Nanobody variants against a YCII-related domain-containing protein

The target is a YCII-related domain-containing protein from Sphingomonadales.

Target sequence: MPSFILSLRYIAPIEAVDALLAEHVDWLKAGHEAGHLIGWGRKVPREGGIVFARGESREAVAALAGNDPFVKGGVAEVDVIEWAPTFLSTGIEGLAE

Starting nanobody, numbered sequentially along the chain: EVQLLESGGGEVQPGGSLRLSCAASGFTFNNGSSSWYRQAPGKQREWVSIITYGDITAYAESVKGRFTISRDNAKNTLYLQMSSLRAEDTAVYYCARQEQKFTKTGRIQGKEYWGQGTLVTVKP

Backbone model:
């Protein structure tokens, strides 16, 4: 299954982002339960986030990303980056599978 | 094309109420968000409130409990109901719209639109 990185960039004040954070976390958890979102974290400095995803196609993952409350709510943009892992250390093989 | 026009500003006594309107055209409420911002004399523009596609609302701490954002989809109008107004609420209030748009490369990118603003003055 193709692998993706979702690179989120905040486009609204951090207070507005924080106000939608609980909904964003719910979306992450639902995507993880569905097997599409594998890992995530904040960028340093706090200008956005990174989400590791898997899906059937770029279009499918873009549709999933478009339902992120941060994206759908207009407080973040997202770049859907397909990548083909060449090497994954022991314990993180799931990023490719 | 998205167009935004604010109205409803004016002078009000402390503790008073005003309702701001933002007439909108050129979009639907199927994604993105609508927001109010304000800019006091000599200060940077600050975020006031947001309402999303799914009717999730949020407010800046300084206005929470006093201001209510809403929309009327049939009239394509965004509102800000302001209550318990204080001198520090004096500002030009702007409505803004964030739309989400797929690019040709599959990126989902926000496009931002702003109104001209409406002045709210809370008398000393």
């Amino acid at each position: 299954m193709p692998s993706f990185i979702l690179s989120l960039r905040y486009i609204a004040p951090i207070e507005a982002v924080d106000a939608l954070l609980a909904e964003h976390v719910d979306w992450l958890k639902a995507g993880h339960e569905a097997g599409h979102l594998i890992g995530w974290g904040r960028k340093v400095p706090r200008e956005g986030g990174i989400v590791f995803a898997r899906g059937e196609s770029r279009e499918a993952v873009a549709a999933l990303a478009g339902n992120d409350p941060f994206v759908k709510g207009g407080v973040a943009e997202v770049d859907v980056i397909e990548w083909a892992p060449t090497f994954l250390s022991t314990g993180i093989e799931g990023l490719a599978e | 094309e998205v167009q935004l026009l604010e109205s409803g500003g004016g002078e009000v006594q402390p503790g008073g109420s005003l309702r701001l309107s933002c007439a909108a055209s050129g979009f639907t409420f199927n994604n993105g968000s609508s927001s109010w911002y304000r800019q006091a004399p000599g200060k940077q523009r600050e975020w006031v409130s947001i309402i999303t596609y799914g009717d999730i609302t949020a407010y800046a701490e300084s206005v929470k409990g006093r201001f209510t954002i809403s929309r009327d989809n049939a009239k394509n109008t965004l509102y800000l109901q302001m209550s318990s107004l204080r001198a520090e609420d004096t500002a030009v209030y702007y409505c803004a719209r964030q739309e989400q748009k797929f690019t040709k490369t599959g990126r989902i990118q926000g496009k931002e639109y702003w109104g001209q603003g409406t002045l709210v003055t809370v008398k000393p």

All structures and binding outcomes here are computed predictions, not measurements.

Trial 1 combines S33L, A58V and K101I, and predicted affinity improves greatly. In CDR1, L33 trades serine's hydrogen bond to the target G73 backbone for contact with G74. In CDR2, A58 only grazed target A19, whereas V58 rests against E15 and A16. Binder N31 and I50 also gain contact with target K72 and P13, respectively. Position 101 makes no lasting contact in either form, so fuller nonpolar packing at 33 and 58 is the likelier cause, although no change is isolated. This variant becomes the parent sequence.

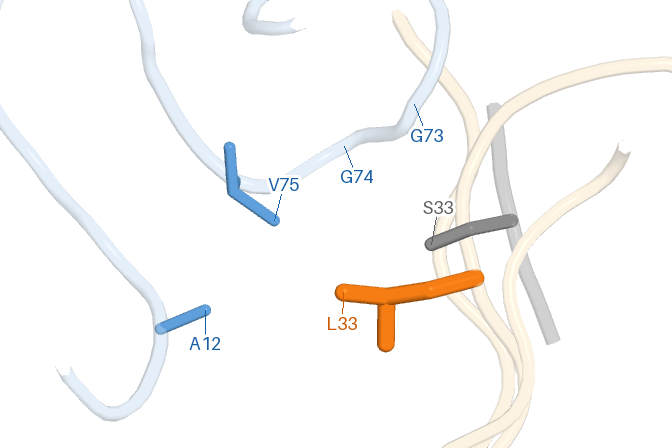
S33L beside target G73, G74 and V75, with the old side chain gray, the new one orange and target residues blue. Each close-up shows one of several predicted models, with close polar atoms joined by dashes; the text counts only contacts that most of the models share.

In trial 2, the N31S variant is predicted to perform better than the parent sequence. The shorter CDR1 side chain largely withdraws from target K72, binder L33 shifts from target G74 to V75, and binder V58 and Q109 lose some packing. The contacts do not clearly explain the gain, though CDR1 may settle more comfortably. N31S is carried forward.

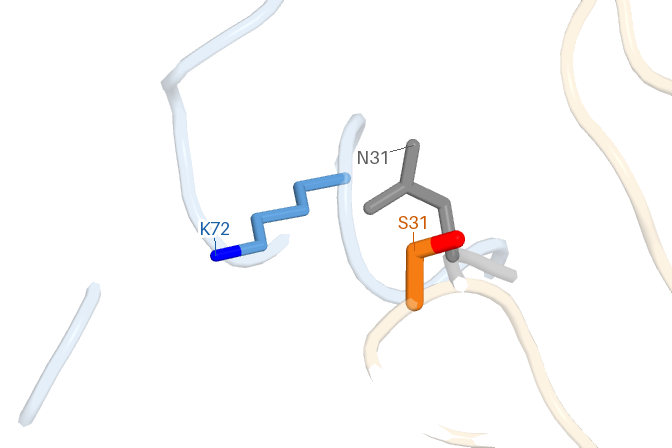
N31S beside target K72.

With T52S and I56L in place in trial 3, the nanobody is expected to bind far worse. In CDR2, position 52 loses a methyl group but still meets target L20, while position 56 moves from target A19 to L20. Both changes remove branching next to the backbone, which may matter for the fit against this helix. Neither is kept.

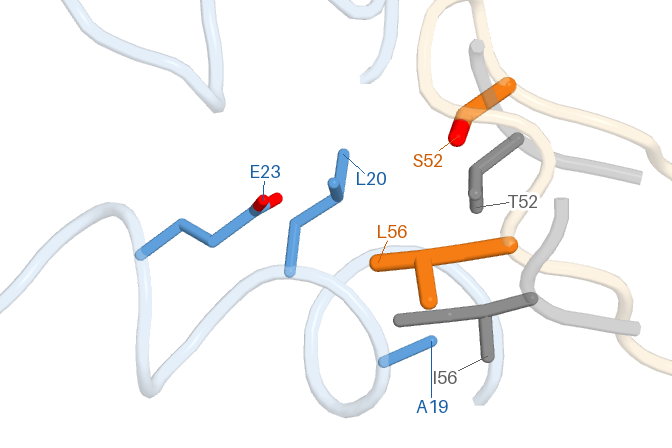
T52S and I56L with target A19, L20 and E23.

Predicted binding after G32D, R107I and Q109M, in trial 4, is sharply reduced, and the variant cannot be placed reliably on the target. In the parent sequence, G32 forms a backbone hydrogen bond with target K72, R107 makes a salt bridge with target D79, and Q109 brushes target E77. Losing glycine's flexibility or arginine's charge could each be responsible. The changes are dropped.

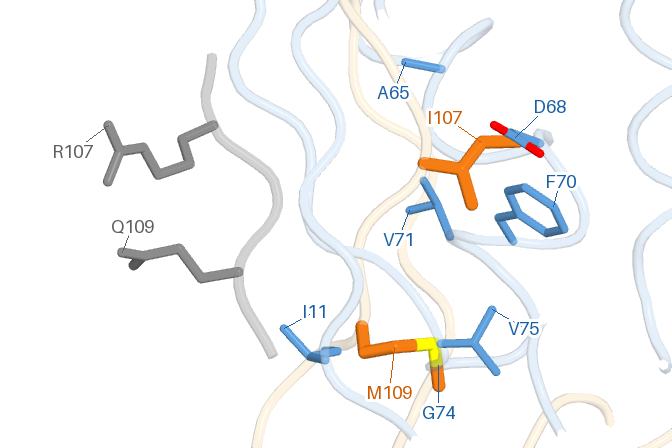
R107I and Q109M laid onto the parent's pose, with target residues including A65, D68, F70 and V71.

In trial 5, I108L and Q109R lower predicted binding substantially. In CDR3, L108 keeps isoleucine's contacts with target V71 and V78, including the backbone hydrogen bond to V78, but no longer reaches A65. Binder R109 lies closer against target E77 than glutamine did. Isoleucine's shape may suit this nonpolar patch better, though the arginine could share the blame. The parent sequence stands.

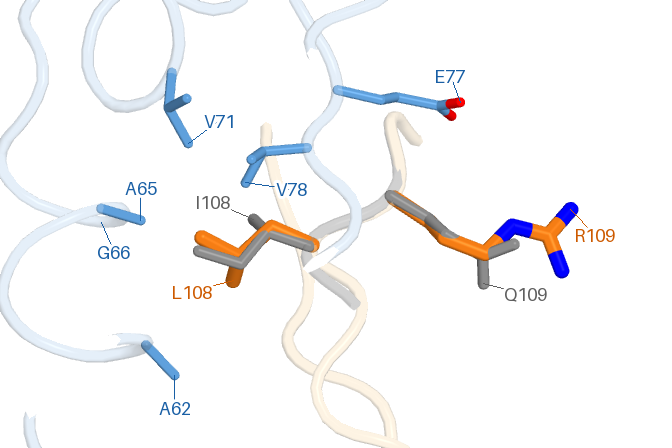
I108L and Q109R with target A65, V71, E77 and V78.

For the Y53W and G106W variant of trial 6, predicted affinity declines. W53 retains tyrosine's contacts with target K72 and G73 but loses L20. G106 only skimmed target V78 and V80, whereas W106 reaches R58 and E59 and forms a backbone hydrogen bond with V80. Meanwhile, binder I108 loses target A65, and binder L33 slips from target V75 to G74. The new contacts apparently fail to repay the disturbed packing, and the pair is set aside.

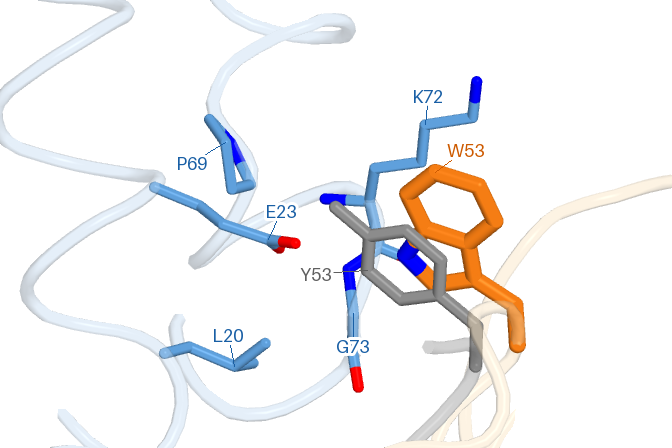
Y53W with target L20, E23, K72 and G73.

In trial 7, the G110F variant performs on par with the parent sequence in the prediction. F110 preserves the hydrogen bond from its backbone to target E77 and adds contacts with I11, V71 and G74, while binder Q98 loses target I11. There seems to be room for a ring here, but the extra contact brings no clear benefit. G110 stays.

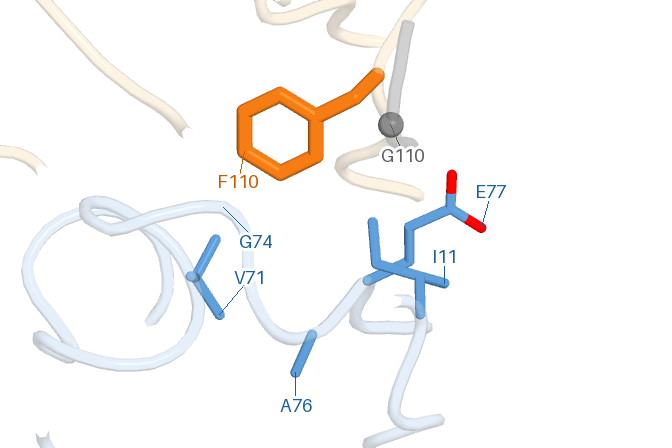
G110F with target I11, V71, G74 and E77.

With T52G in trial 8, the nanobody is expected to bind much worse, and its position on the target becomes uncertain. Threonine sat against target L20. Glycine removes that side chain and may also loosen CDR2. Because the change comes alone, the loss can be assigned to position 52, and threonine is retained.

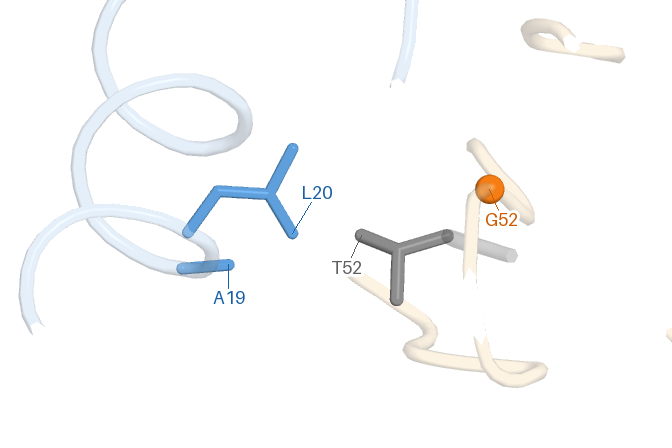
T52G with target A19 and L20.

Modelled binding after L33P, Q98L and I108N, in trial 9, falls steeply, with no dependable structure for the complex. In the parent sequence, L33 meets target V75, Q98 meets target I11 and G74, and I108 covers target A65, V71 and V78. Proline could distort CDR1, and asparagine is a polar substitute on a hydrophobic patch, but the effects cannot be separated. None is kept.

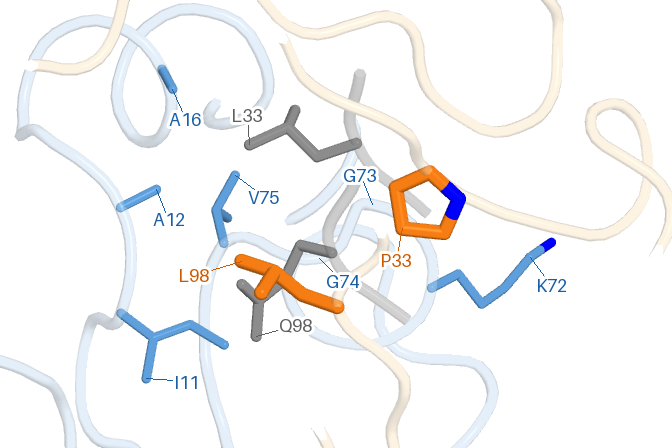
L33P and Q98L with target I11, A16, G74 and V75.

In trial 10, Q98T and Q100S raise predicted binding. T98 keeps target I11 and gives up G74. Q100 had only glancing contact with target V71 and G74, whereas S100 sits against V71 and hydrogen-bonds to the A76 backbone. Binder L33 gains a backbone hydrogen bond with target G73, and binder F102 gains target A63 and G66. Shorter polar side chains may let CDR3 seat more closely. Both changes join the parent sequence.

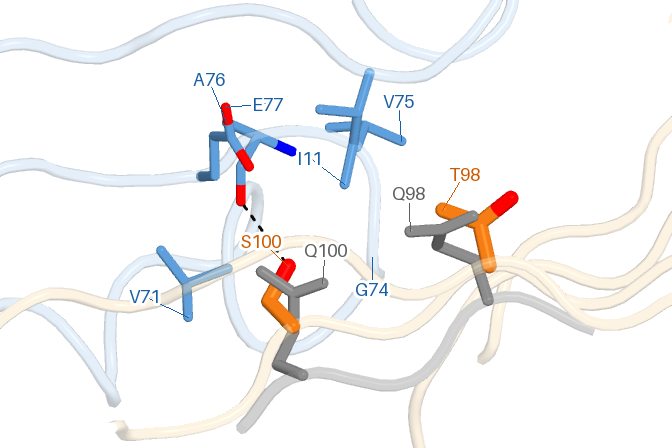
Q98T and Q100S with target I11, V71, G74 and A76.

For the E99F variant of trial 11, predicted affinity drops sharply. Glutamate only brushed target I11 and G74, and phenylalanine just brushes G74, so local contacts explain little. Elsewhere, binder Y53 loses target L20, which suggests an indirect effect on how the loops sit. E99 stays.

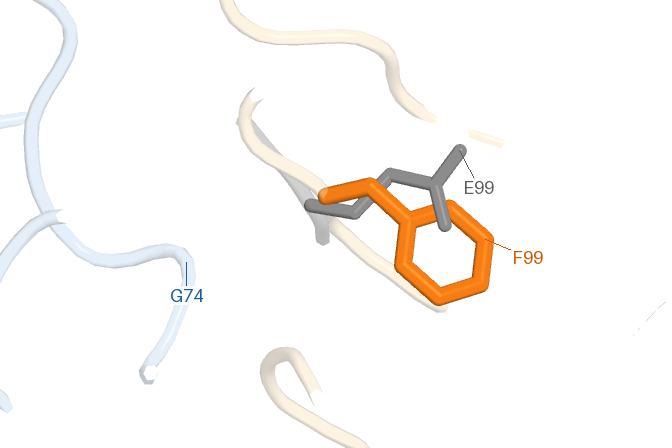
E99F beside target G74.

In trial 12, the T52V variant is predicted to perform far worse than the parent sequence. Valine still contacts target L20, but binder L33 moves to target G74, losing A16, V75 and its hydrogen bond with G73. Valine is close to threonine in shape, so the hydroxyl probably matters, perhaps by organizing the neighboring loops. Together with the serine and glycine variants, this suggests that the site needs both threonine's polarity and its branching. T52 stays.

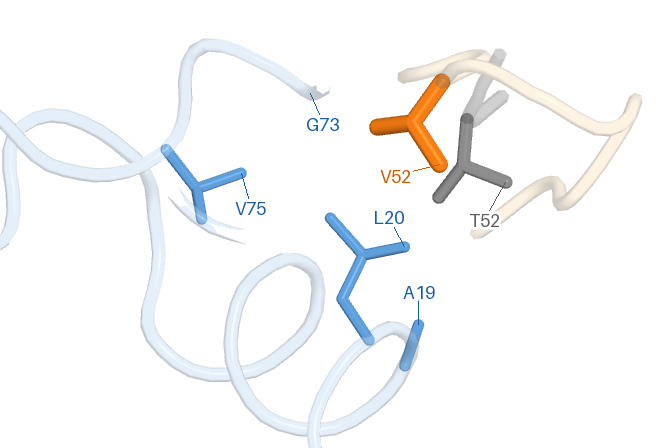
T52V with target A19, L20, G73 and V75.

With R107W and Q109H in trial 13, the nanobody is expected to bind much worse. R107 formed salt bridges with target E77 and D79, and tryptophan touches both without complementing their charge. H109, like glutamine, hardly engages target E77. Binder S100 also loses its hydrogen bond to target A76, and binder F102 loses target A63. Lost charge pairing is a plausible cause, though it is not isolated. The parent sequence is unchanged.

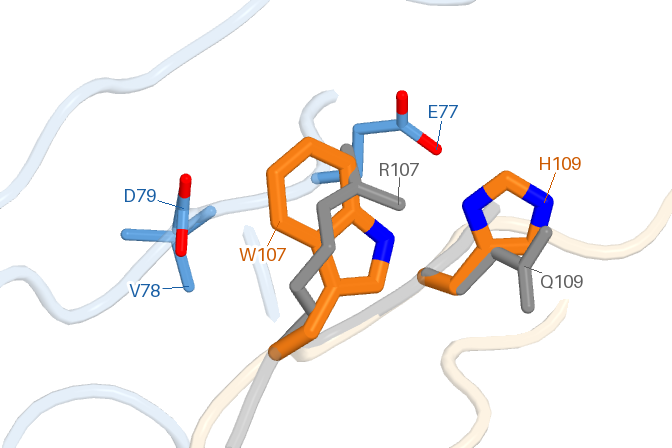
R107W and Q109H with target E77, V78 and D79.

Predicted binding after G32Y and T98M, in trial 14, is greatly reduced, and no reliable binding arrangement emerges. G32 had bonded to the target K72 backbone, and T98 lay against target I11. Both replacements are larger, so crowding at either site is possible. Neither is kept.

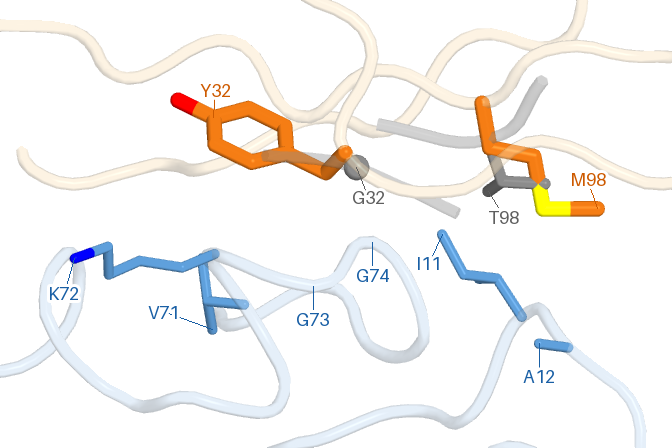
G32Y and T98M with target I11, K72, G73 and G74.

In trial 15, V58Y and F102W lower predicted binding by a wide margin. Y58 keeps target E15 and adds A19, while binder I50 loses target P13. F102 spanned target A62, A63 and G66, but W102 meets only A62. The larger side chains may fit these helical surfaces less closely. Both changes are dropped.

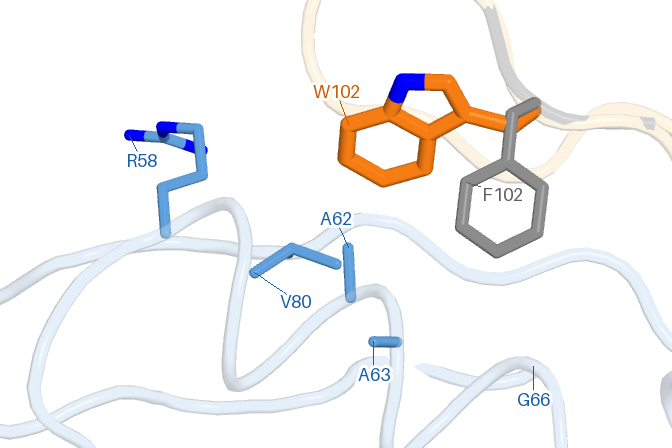
F102W with target A62, A63 and G66.

For the V58R and G110W variant of trial 16, predicted affinity declines. R58 keeps target E15 and adds A19, but forms no salt bridge. W110 lies against target I11 and E77 and still hydrogen-bonds to E77. Binder T98 swaps target I11 for a hydrogen bond to G74, and binder S100 loses its bond to target A76. As in the Y58 variant, binder I50 loses target P13, hinting that bulk at 58 disturbs nearby packing. The parent sequence stands.

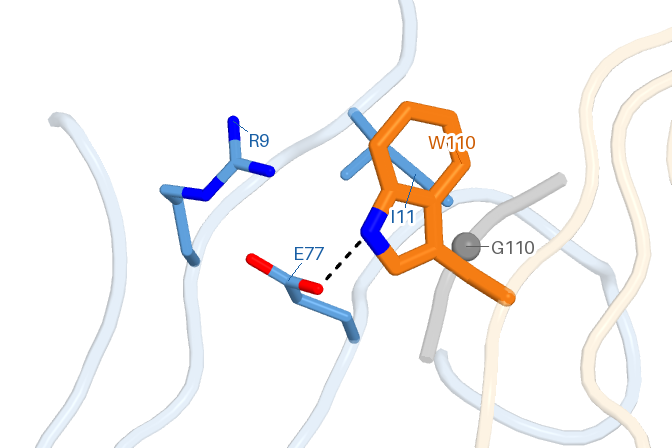
G110W with target R9, I11 and E77.

In trial 17, the G32S and T98R variant is predicted to perform far worse than the parent sequence. R98 keeps target I11, adds G74 and hydrogen-bonds to both backbones. However, S32 loses glycine's bond with target K72, and binder L33 loses its bond with target G73 along with its A16 and V75 contacts. Disruption of CDR1 may outweigh the new bonds, and neither change is kept.

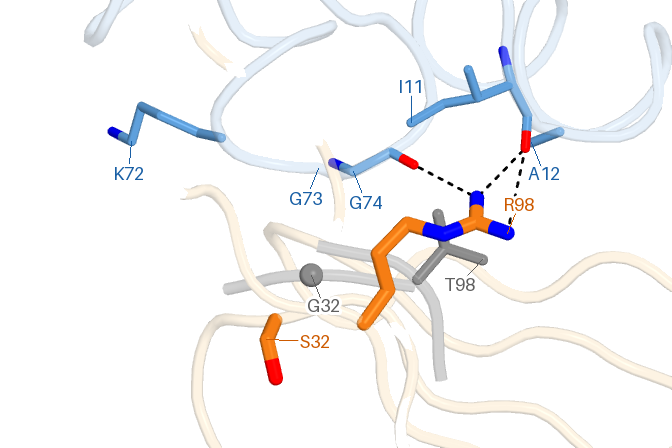
G32S and T98R with target I11, K72, G73 and G74.

With Y53A, S100P and F102I in trial 18, the nanobody is expected to bind far worse. A53 gives up target L20, K72 and G73, and I102 gives up target A62, A63 and G66. P100 shifts from target V71 to K72 and cannot donate serine's hydrogen bond to A76. Any of these losses could contribute, and the changes are discarded.

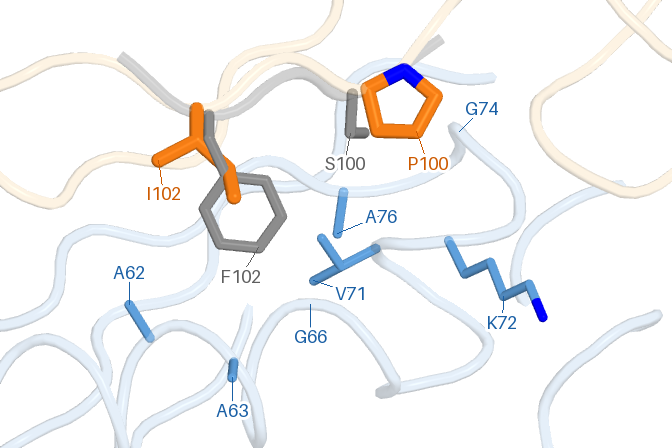
S100P and F102I with target A62, G66, V71, K72 and A76.

Computed binding after L33Y, R107K and I108E, in trial 19, is much reduced, and the modelled complex is too uncertain to interpret. Tyrosine may crowd leucine's place by target A16 and V75. Lysine keeps the positive charge that paired with target E77 and D79, but has less reach. Glutamate replaces the side chain covering target A65, V71 and V78, where burying a charge would probably be costly. None is carried forward.

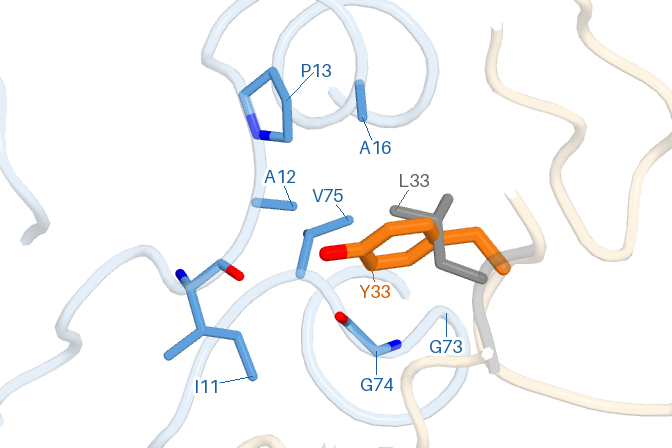
L33Y laid onto the parent's pose, with target residues including A16, G73, G74 and V75.

The best design overall is the trial 10 variant, which carries N31S, S33L, A58V, Q98T, Q100S and K101I. It is predicted to bind far better than the starting nanobody, and its interface is modelled with confidence.

Final sequence: EVQLLESGGGEVQPGGSLRLSCAASGFTFNSGLSSWYRQAPGKQREWVSIITYGDITVYAESVKGRFTISRDNAKNTLYLQMSSLRAEDTAVYYCARTESIFTKTGRIQGKEYWGQGTLVTVKP

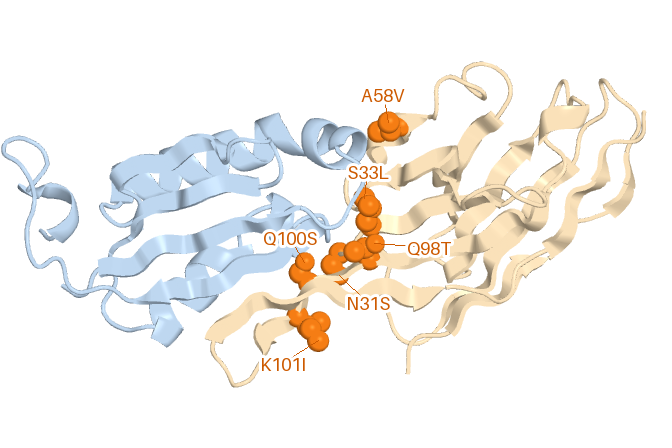
The final complex, with the target pale blue, the binder pale orange and side chains that differ from the start as orange spheres.

Against this target, the predictions favor close backbone contact and carefully sized side chains. In CDR1, that means serine at 31, glycine at 32 bonding to target K72, and leucine at 33 against target A16 and V75. In CDR2, they favor threonine at 52 and tyrosine at 53 against target L20, with I50, I56, a compact V58 and framework W47 covering target P13, E15, A16 and A19.

In CDR3, they favor small polar residues at 98 and 100, phenylalanine at 102 along the helix bearing target A62, arginine at 107 opposite target E77 and D79, and isoleucine at 108 on target A65, V71 and V78.

Single changes argue most directly against glycine or valine at binder position 52 and phenylalanine at 99. Combined changes also caution against any side chain at 32, bulk at 58 or 98, loss of the rings at 53 and 102, a neutral residue at 107, and a polar one at 108. Extra contacts from a large side chain do not by themselves improve predicted binding, especially when existing packing or backbone hydrogen bonds are lost in exchange.